# A two-helix minibinder against a Metallosphaera PadR regulator

The target, a PadR family transcriptional regulator from Metallosphaera: MFHGFGHGKHRRGLRFIILFTLSESPKNGIEIMKEMENVTKGMWRPSPGSLYPMLAKMSQEGYIKKREDGRYELTATGKEEIEIIKQRMSMMSGLDVRLSTPSSPEEVIEEMESYVEYIEDVKRNDPSKIDQMKDRIKRLIEKLNNVVS

The starting binder, 66 residues long: GLSPQARRMIRELKRYFAQVRQEFRAEVEATEDGAEREALRRELAEDLRPMKMYAFAMLRRKIAAM

Predicted structure:
Amino acid sequence: MFHGFGHGKHRRGLRFIILFTLSESPKNGIEIMKEMENVTKGMWRPSPGSLYPMLAKMSQEGYIKKREDGRYELTATGKEEIEIIKQRMSMMSGLDVRLSTPSSPEEVIEEMESYVEYIEDVKRNDPSKIDQMKDRIKRLIEKLNNVVS
Amino acid sequence: GLSPQARRMIRELKRYFAQVRQEFRAEVEATEDGAEREALRRELAEDLRPMKMYAFAMLRRKIAAM
């Protein structure tokens, strides 16, 4: 089970967004609503009637705490939760990219084409780097030929 | 077009939400009562929408700042 999701709660999305938003900086309820509206370019904004009860609940559960200035901040538990979520979202580690599953064959082809363009530029600027990888590139070509033959 | 790095970030976020959807489906399938199961399926699908919308909006801001 992925983290932070409770059974039967129609507000799992709101809970996720609160953790995410507070991971950027401490915020009070007004600041949270404004940030959510700004990030979604006006497409979504939580109501006070849904937001404030969720903030109280998350505080009781120990994921956030209210500072003297009225802003909420993540607790150690809240930070751990959002870090696990962020790691799984994989905001660009080189290893994670190589292990990720593409969403469609069409997207894979587009990505490969963009990498080929990069390799072509490398060849124009520093041909010896391409020469060093020539056998590996030839093996890729053979594999691609097998796909279409 | 988008850089290879930005394309990877988008793909990883799509993969994350595909995994979340699978977990929601497993929770639905584990619910024994048929009426309760269908109500949960609807609730979880409705909950996933704002999660994806917000996460992709944040990713677009990050990509634009690169």
């Amino acid at each position: 089970m992925f983290h932070g999701f409770g059974h039967g709660k129609h507000r799992r999305g709101l809970r996720f967004i609160i953790l995410f938003t507070l991971s950027e900086s401490p915020k009070n309820g007004i600041e949270i609503m404004k940030e959510m509206e700004n990030v979604t370019k006006g497409m979504w904004r939580p109501s006070p009637g849904s937001l404030y009860p969720m903030l109280a609940k998350m505080s009781q559960e120990g994921y956030i705490k209210k500072r003297e200035d009225g802003r909420y901040e993540l607790t150690a538990t809240g930070k751990e939760e959002i870090e696990i979520i962020k790691q799984r979202m994989s905001m660009m580690s080189g290893l994670d990219v190589r292990l990720s599953t593409p969403s469609s064959p069409e997207e894979v082809i587009e990505e490969m084409e963009s990498y080929v363009e990069y390799i072509e530029d490398v060849k124009r600027n520093d041909p010896s780097k391409i020469d060093q990888m020539k056998d590996r590139i030839k093996r890729l070509i053979e594999k691609l030929n097998n796909v279409v033959s | 077009g988008l850089s290879p790095q930005a394309r990877r970030m988008i793909r990883e976020l799509k993969r994350y939400f595909a995994q979340v959807r699978q977990e929601f489906r497993a929770e639905v399938e584990a619910t024994e009562d048929g009426a309760e199961r269908e109500a949960l399926r609807r609730e979880l699908a409705e909950d996933l929408r704002p999660m994806k919308m917000y996460a992709f909006a944040m990713l677009r801001r990050k990509i634009a700042a690169m």

The site on the target included a largely hydrophobic face formed by Phe16, Ile17, Phe20, Met36, Val39 and Trp44. Beside it ran the N-terminal segment, with Phe2 and a basic stretch from Lys9 to Arg12, while a later helix contributed Arg88, Met89, Met92 and Ser93. Every verdict on binding came from a computed assessment of a modelled structure, and nothing was measured.

Each round altered the parent, meaning the best design up to that point, and was compared with it. All substitutions were in the binder.

## The two binder helices

Round 1 changed arginine 11 to glycine and tyrosine 16 to glycine in the first helix, and aspartate 47 to methionine in the second. The starting binder could not be placed reliably on the target, so their contacts were unknown. The variant was predicted to bind worse, and its placement was also uncertain. Glycines can loosen a helix, but no single substitution could be blamed.

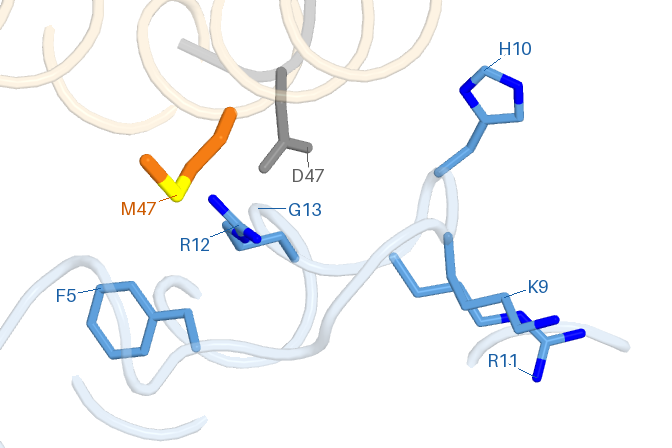
Aspartate 47 to methionine, with the old side chain gray, the new one orange, and target Phe5 and Lys9 through Gly13 blue. These views use one predicted model apiece and draw its polar contacts as dashes; the discussion ignores those that don't recur across predictions.

Round 2 changed arginine 61 to tyrosine, late in the second helix, again with no dependable contacts to start from. Predicted binding fell. A flexible cation had become a neutral ring, but without a trustworthy model of either complex the cause stayed open.

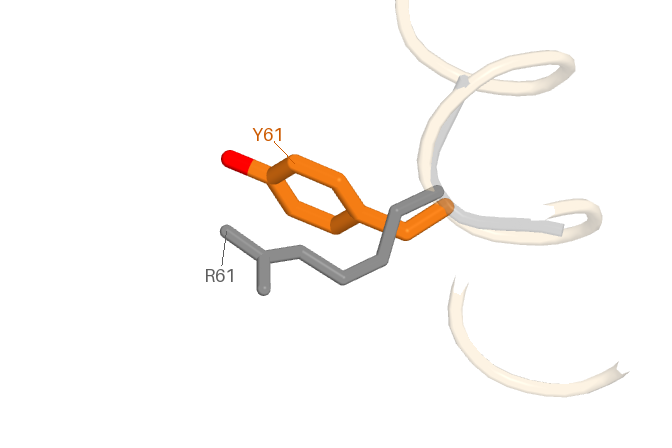
Arginine 61 to tyrosine, with no target residue near enough to draw.

Round 3 changed glutamate 12 to asparagine, at a first-helix position whose partners were likewise unknown. This design was predicted to bind better and became the parent. It now had a defined placement, with Asn12 grazing target Met92 and Ser93. So light a contact explained little, and removing the negative charge may have mattered more than adding the amide.

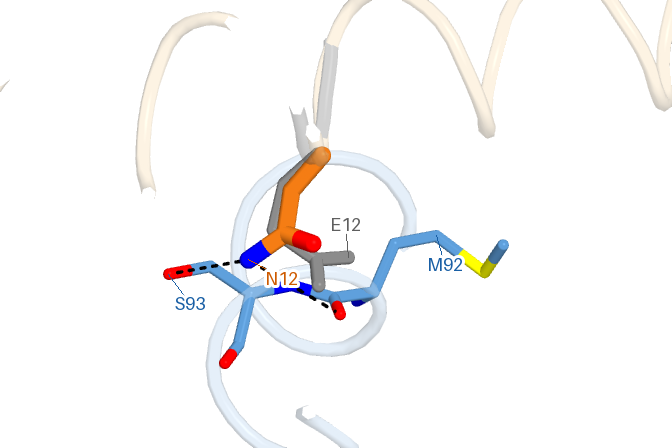
Glutamate 12 to asparagine, beside target Met92 and Ser93.

## The second helix, from the hydrophobic face to the basic stretch

Round 4 changed alanine 57 to glycine, removing a methyl group that rested against target Val39. Predicted binding improved, and Gly57 was carried forward. The glycine only brushed Val39, and the binder shifted on the target. Glycine usually costs helix stability, so the extra room may have let the helix settle more favorably.

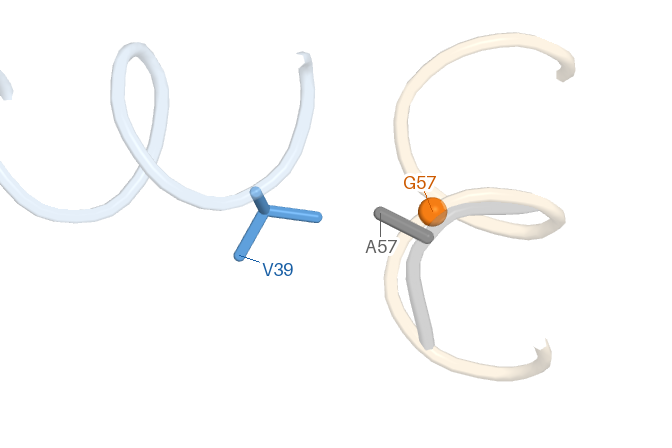
Alanine 57 to glycine, next to target Val39.

In round 5 the substitution was methionine 51 to glutamine, where the methionine lay against target Phe5, Gly13 and Phe16. The result was predicted to bind worse. Gln51 kept Gly13 and Phe16 but lost Phe5, and as the binder moved, its Leu44 and Asp47 lost their packing against target Arg12 and Gly13, respectively. A polar amide was probably a poor match for this nonpolar patch.

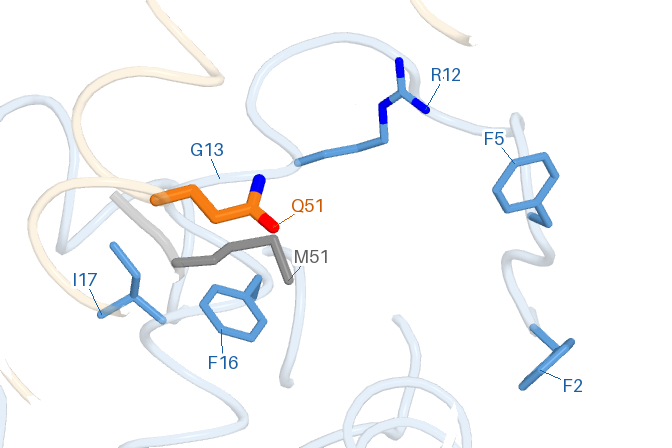
Methionine 51 to glutamine, among target Phe2, Phe5, Gly13 and Phe16.

Round 6 changed glutamate 43 to tyrosine. The glutamate had hydrogen-bonded to the backbone of target His10 and Arg11. Modelled binding weakened. Tyr43 bonded to the backbone of Lys9 and Arg11 and leaned on Lys9 and His10, so the contacts alone did not explain the loss. A bulky neutral ring may have suited this basic loop less than an acid did.

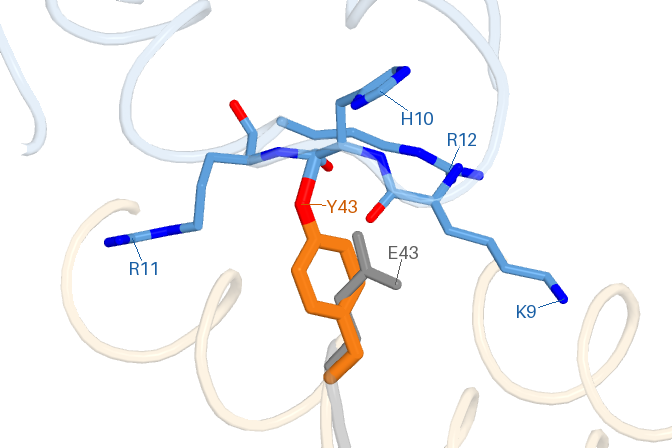
Glutamate 43 to tyrosine, along target Lys9, His10, Arg11 and Arg12.

## Around target Met89, Arg12 and Gly13

Round 7 changed leucine 13 to phenylalanine, where the leucine sat against target Met89. The variant was predicted to bind worse than its parent. The ring hardly reached Met89, the salt bridge from binder Glu23 to target Arg88 disappeared, and binder Leu44 and Asp47 again lost their packing. The larger side chain seemed to disturb the fit of both helices.

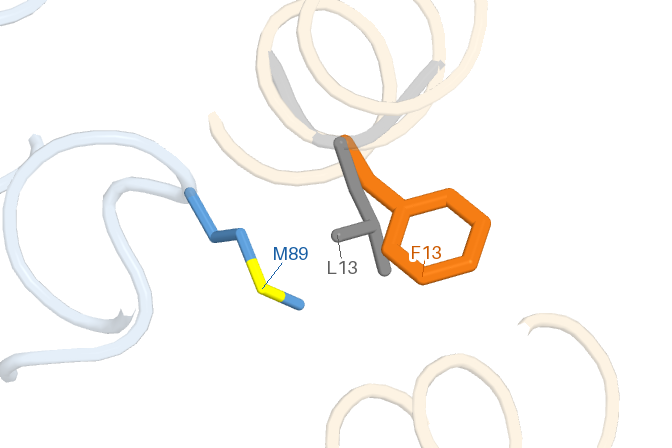
Leucine 13 to phenylalanine, near target Met89.

Round 8 combined tyrosine 16 to leucine, phenylalanine 24 to tyrosine and aspartate 47 to glutamine. On the target, Tyr16 had touched Phe2, Arg88 and Met89, Phe24 had touched Arg12, and Asp47 had lain along Arg11 to Gly13, hydrogen-bonding to the Arg12 backbone. Predicted binding was far worse. The binder could no longer be placed with confidence. Losing the ring at 16 or the carboxylate at 47 could have been responsible, but the substitutions were not separated.

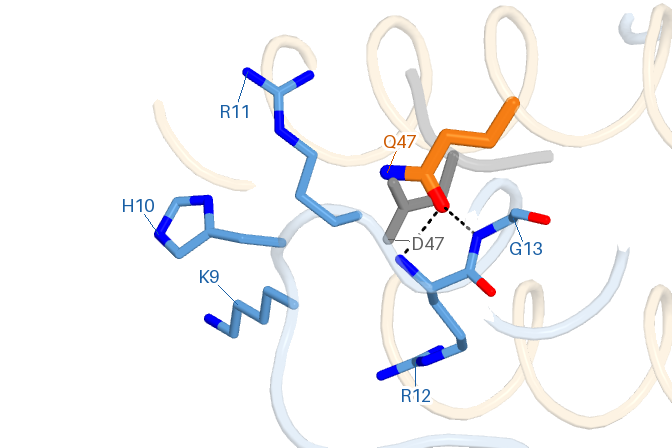
Aspartate 47 to glutamine, with target Lys9 through Gly13.

Round 9 changed proline 50 to isoleucine, in the middle of the second helix, where the proline touched target Trp44. The design was predicted to bind better and took over as parent. With the binder repositioned, Ile50 kept Trp44 and also reached target Gly13 and Ile17. It probably filled the hydrophobic surface more fully, and restoring the backbone NH that proline lacks may have steadied the helix.

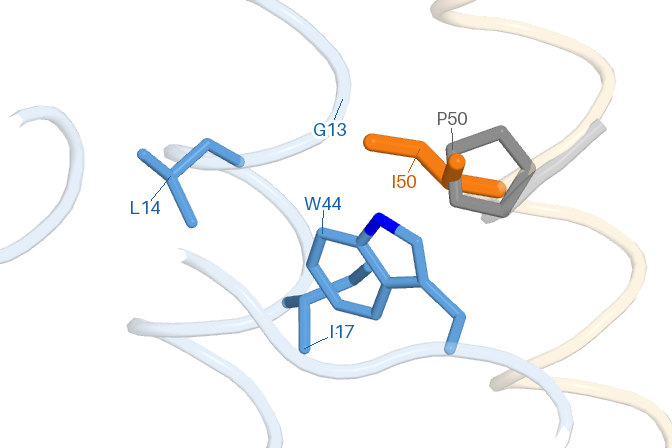
Proline 50 to isoleucine, with target Gly13, Leu14, Ile17 and Trp44.

## The binder's N-terminus and first helix

Round 10 brought together glycine 1 to valine, arginine 15 to leucine and phenylalanine 24 to aspartate. Gly1 had no lasting partner, while Arg15 lay against target Met92 and Phe24 against target Arg12. The combination was predicted to bind worse. Val1 reached target Tyr118 and Asp121, and Leu15 only skimmed Met92. Asp24 formed a salt bridge with Arg12, but binder Glu27 lost its own bridge to that arginine. One ion pair may merely have replaced another at the expense of packing, though no substitution was isolated.

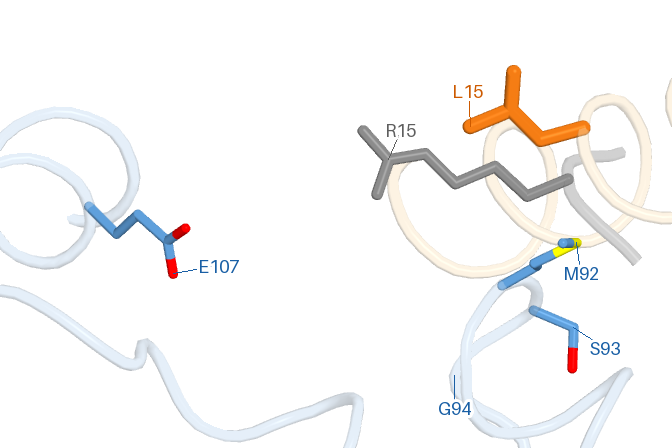
Arginine 15 to leucine, with target Met92, Ser93, Gly94 and Glu107.

Round 11 changed glycine 1 to glutamate, at a terminus that had no consistent hold on the target. Predicted binding was about the same, and the parent stayed. The glutamate found no steady partner either, as might be expected at a mobile chain end.

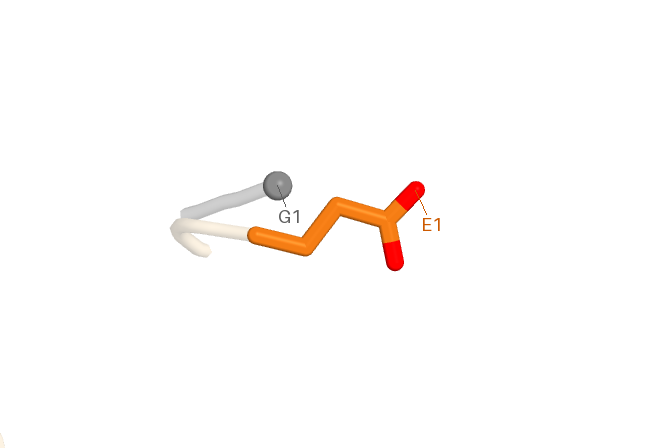
Glycine 1 to glutamate, with no target residue within drawing range.

## The hydrophobic face and its rim

Round 12 changed arginine 60 to histidine. The arginine had hydrogen-bonded to the backbone of target Val39 and lain against Lys41, close to its positive charge. The prediction hardly moved, and the substitution was not kept. His60 made no stable contact, and binder Met53 came off target Thr40. Relief from charge repulsion may have offset the lost contacts.

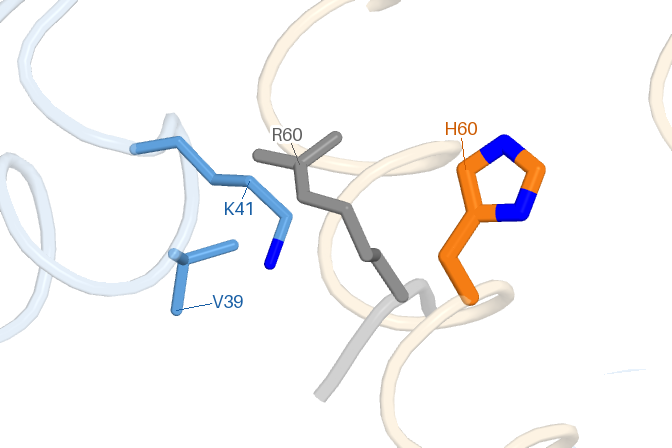
Arginine 60 to histidine, with target Val39 and Lys41.

Round 13 changed tyrosine 54 to isoleucine. The tyrosine had nestled among target Ile17, Phe20, Met36 and Val39 and hydrogen-bonded to Thr21. This variant was predicted to bind far worse. Ile54 touched Ile17, Met36, Thr40 and Trp44, giving up Phe20, Val39 and the hydrogen bond. The binder shifted, its Ile50 leaving target Gly13 and its Met58 trading target Glu24 for Phe20. A short branched side chain apparently could not stand in for a ring that spanned the pocket and ended in a hydroxyl.

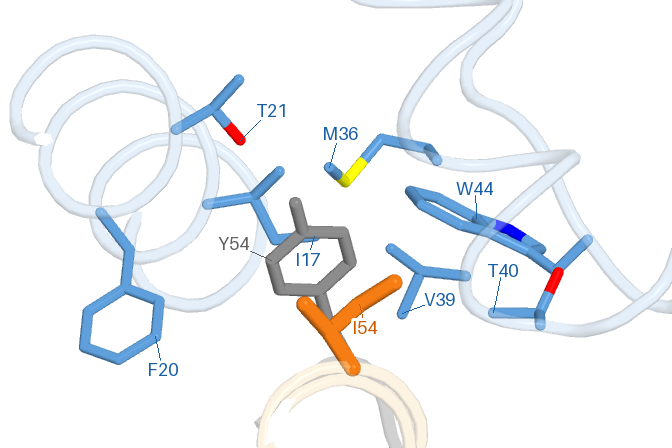
Tyrosine 54 to isoleucine, among target Ile17, Phe20, Thr21, Met36, Val39, Thr40 and Trp44.

## The target's Arg88 helix and the hydrophobic face

Round 14 changed glutamine 19 to glutamate, where the glutamine lightly touched target Arg88 and Met92. Predicted binding was essentially unchanged, so the parent was retained. Glu19 did form a salt bridge with Arg88, but such a pair may gain little more than it costs to strip water from the charges.

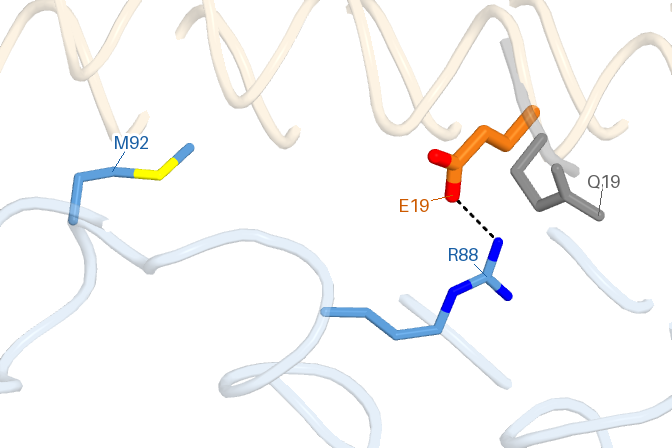
Glutamine 19 to glutamate, beside target Arg88 and Met92.

Round 15 combined tyrosine 16 to phenylalanine, methionine 53 to leucine and alanine 55 to serine. In this parent Tyr16 rested on target Arg88 and Met89, Met53 rested on target Thr40 and Met43, and Ala55 had no regular partner. The design was predicted to bind better, and all three were carried forward. Phe16 added target Phe2 and Met92, Leu53 kept only Met43, and Ser55 grazed the target's own Phe16. The binder also shifted, and its Tyr54 now packed against target Thr21. Dropping the hydroxyl at 16 may have suited the nonpolar neighbors, but the gain belonged to the set.

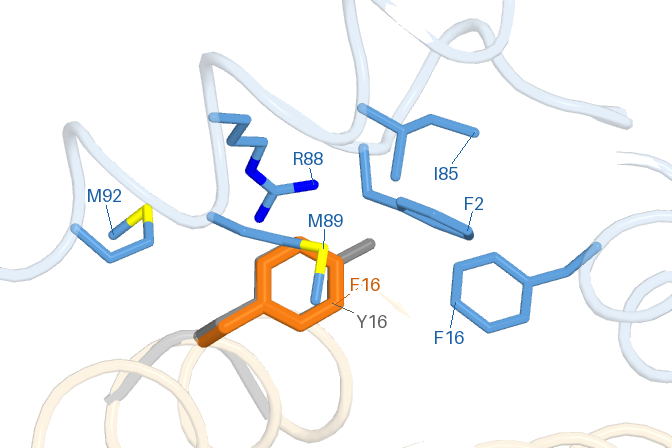
Tyrosine 16 to phenylalanine, with target Phe2, Phe16, Ile85, Arg88, Met89 and Met92.

Round 16 changed glutamine 19 to aspartate, isoleucine 50 to proline and tyrosine 54 to phenylalanine. On the target, Gln19 had touched Met92, Ile50 had covered Gly13, Ile17 and Trp44, and Tyr54 had filled its pocket and bonded to Thr21. Computed binding declined. Asp19 just reached Arg88, Pro50 held only Trp44, and Phe54 lost Thr21 and Met36. Binder Glu23 let go of target Phe2, although binder Arg8 gained a salt bridge to Glu111 and Met58 reached Phe20. The result agreed with round 9 on proline, so the worth of the Tyr54 hydroxyl alone remained unknown.

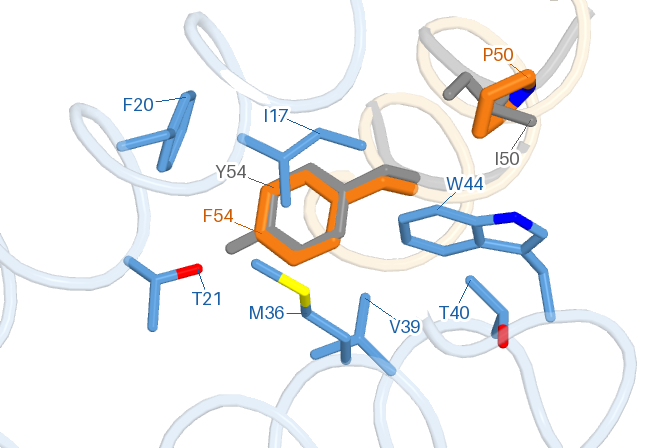
Tyrosine 54 to phenylalanine and isoleucine 50 to proline, with target Ile17, Phe20, Thr21, Met36, Val39 and Trp44.

## The basic stretch and target Glu35

Round 17 combined glutamate 43 to asparagine, aspartate 47 to proline and arginine 61 to alanine. Glu43 had hydrogen-bonded to target His10 and the Arg11 backbone, and Asp47 to the backbone of Arg12 and Gly13. Arg61 had paired with target Glu35 and touched Val39. Predicted binding dropped sharply. Asn43 still bonded to His10, but Pro47 made only glancing contacts, Ala61 had no steady partner, and binder Tyr54 lost target Thr21. Proline cannot reproduce the carboxylate's hydrogen bonds and may have bent the helix, though the missing salt bridge could also have contributed.

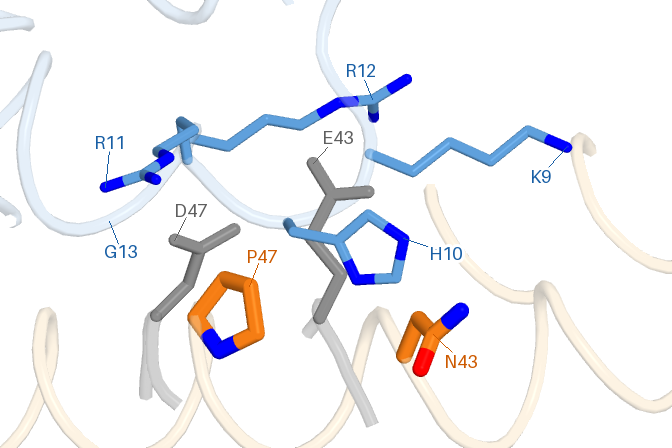
Aspartate 47 to proline and glutamate 43 to asparagine, along target Lys9 through Gly13.

Round 18 changed glutamate 43 to aspartate, shortening the side chain that bonded to target His10 and Arg11. The variant was predicted to bind about as well as the parent, which stayed. Asp43 held no lasting contact, the binder shifted, and its Glu23 lost a hydrogen bond to the backbone of target Phe2. The bonds made by Glu43 therefore seemed dispensable.

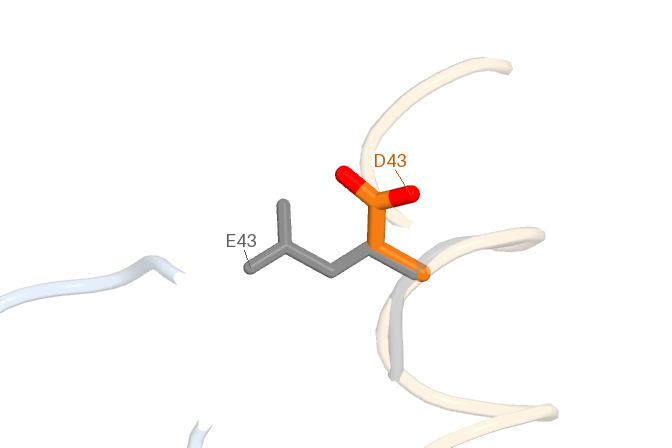
Glutamate 43 to aspartate, with no target residue close enough to show.

## The whole interface

The best design overall was that of round 15: GLSPQARRMIRNLKRFFAQVRQEFRAEVEATEDGAEREALRRELAEDLRIMKLYSFGMLRRKIAAM

It carried Asn12, Phe16, Ile50, Leu53, Ser55 and Gly57 in place of the starting residues. It was predicted to bind far better than the start, with a confidently modelled interface.

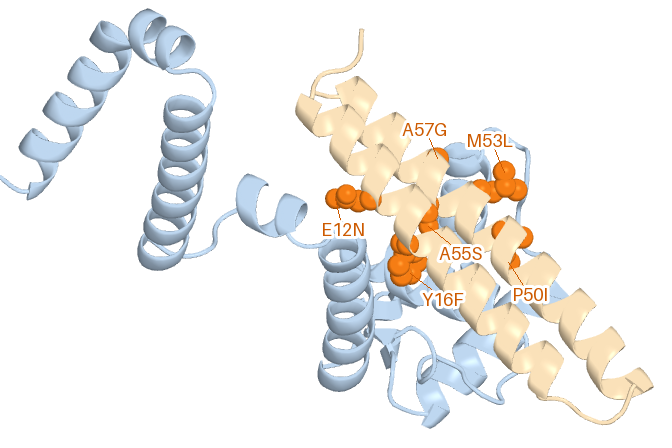
The final complex, with the target pale blue, the binder pale orange and the side chains that differ from the start as orange spheres.

The predictions favored a second helix fitted closely to the target's hydrophobic face. That meant tyrosine at binder position 54, spanning the pocket to target Thr21, isoleucine at 50 against Ile17 and Trp44, nonpolar methionine at 51 over Gly13 and Phe16, and glycine at 57 beside Val39. Charged residues flanked this core, with binder Asp47 holding the backbone of target Arg12 and Gly13, and binder Arg61 pairing with target Glu35. Every design that replaced either was predicted to bind worse, although Asp47 was never changed alone.

On the first helix, the predictions favored neutral asparagine over glutamate at 12 and leucine over phenylalanine at 13. They also favored an aromatic ring at 16, between target Phe2 and Met89, though that evidence came only from combined substitutions. In the best design, binder Glu23 and Glu27 supplied acids for target Arg88 and Arg12.

The choices to avoid, on these predictions, were proline within the second helix, a polar amide at 51, a short branched residue at 54, and aromatic bulk at 13, 43 or 61. The single substitutions at 1, 19 and 60 made little predicted difference, even when one added a salt bridge.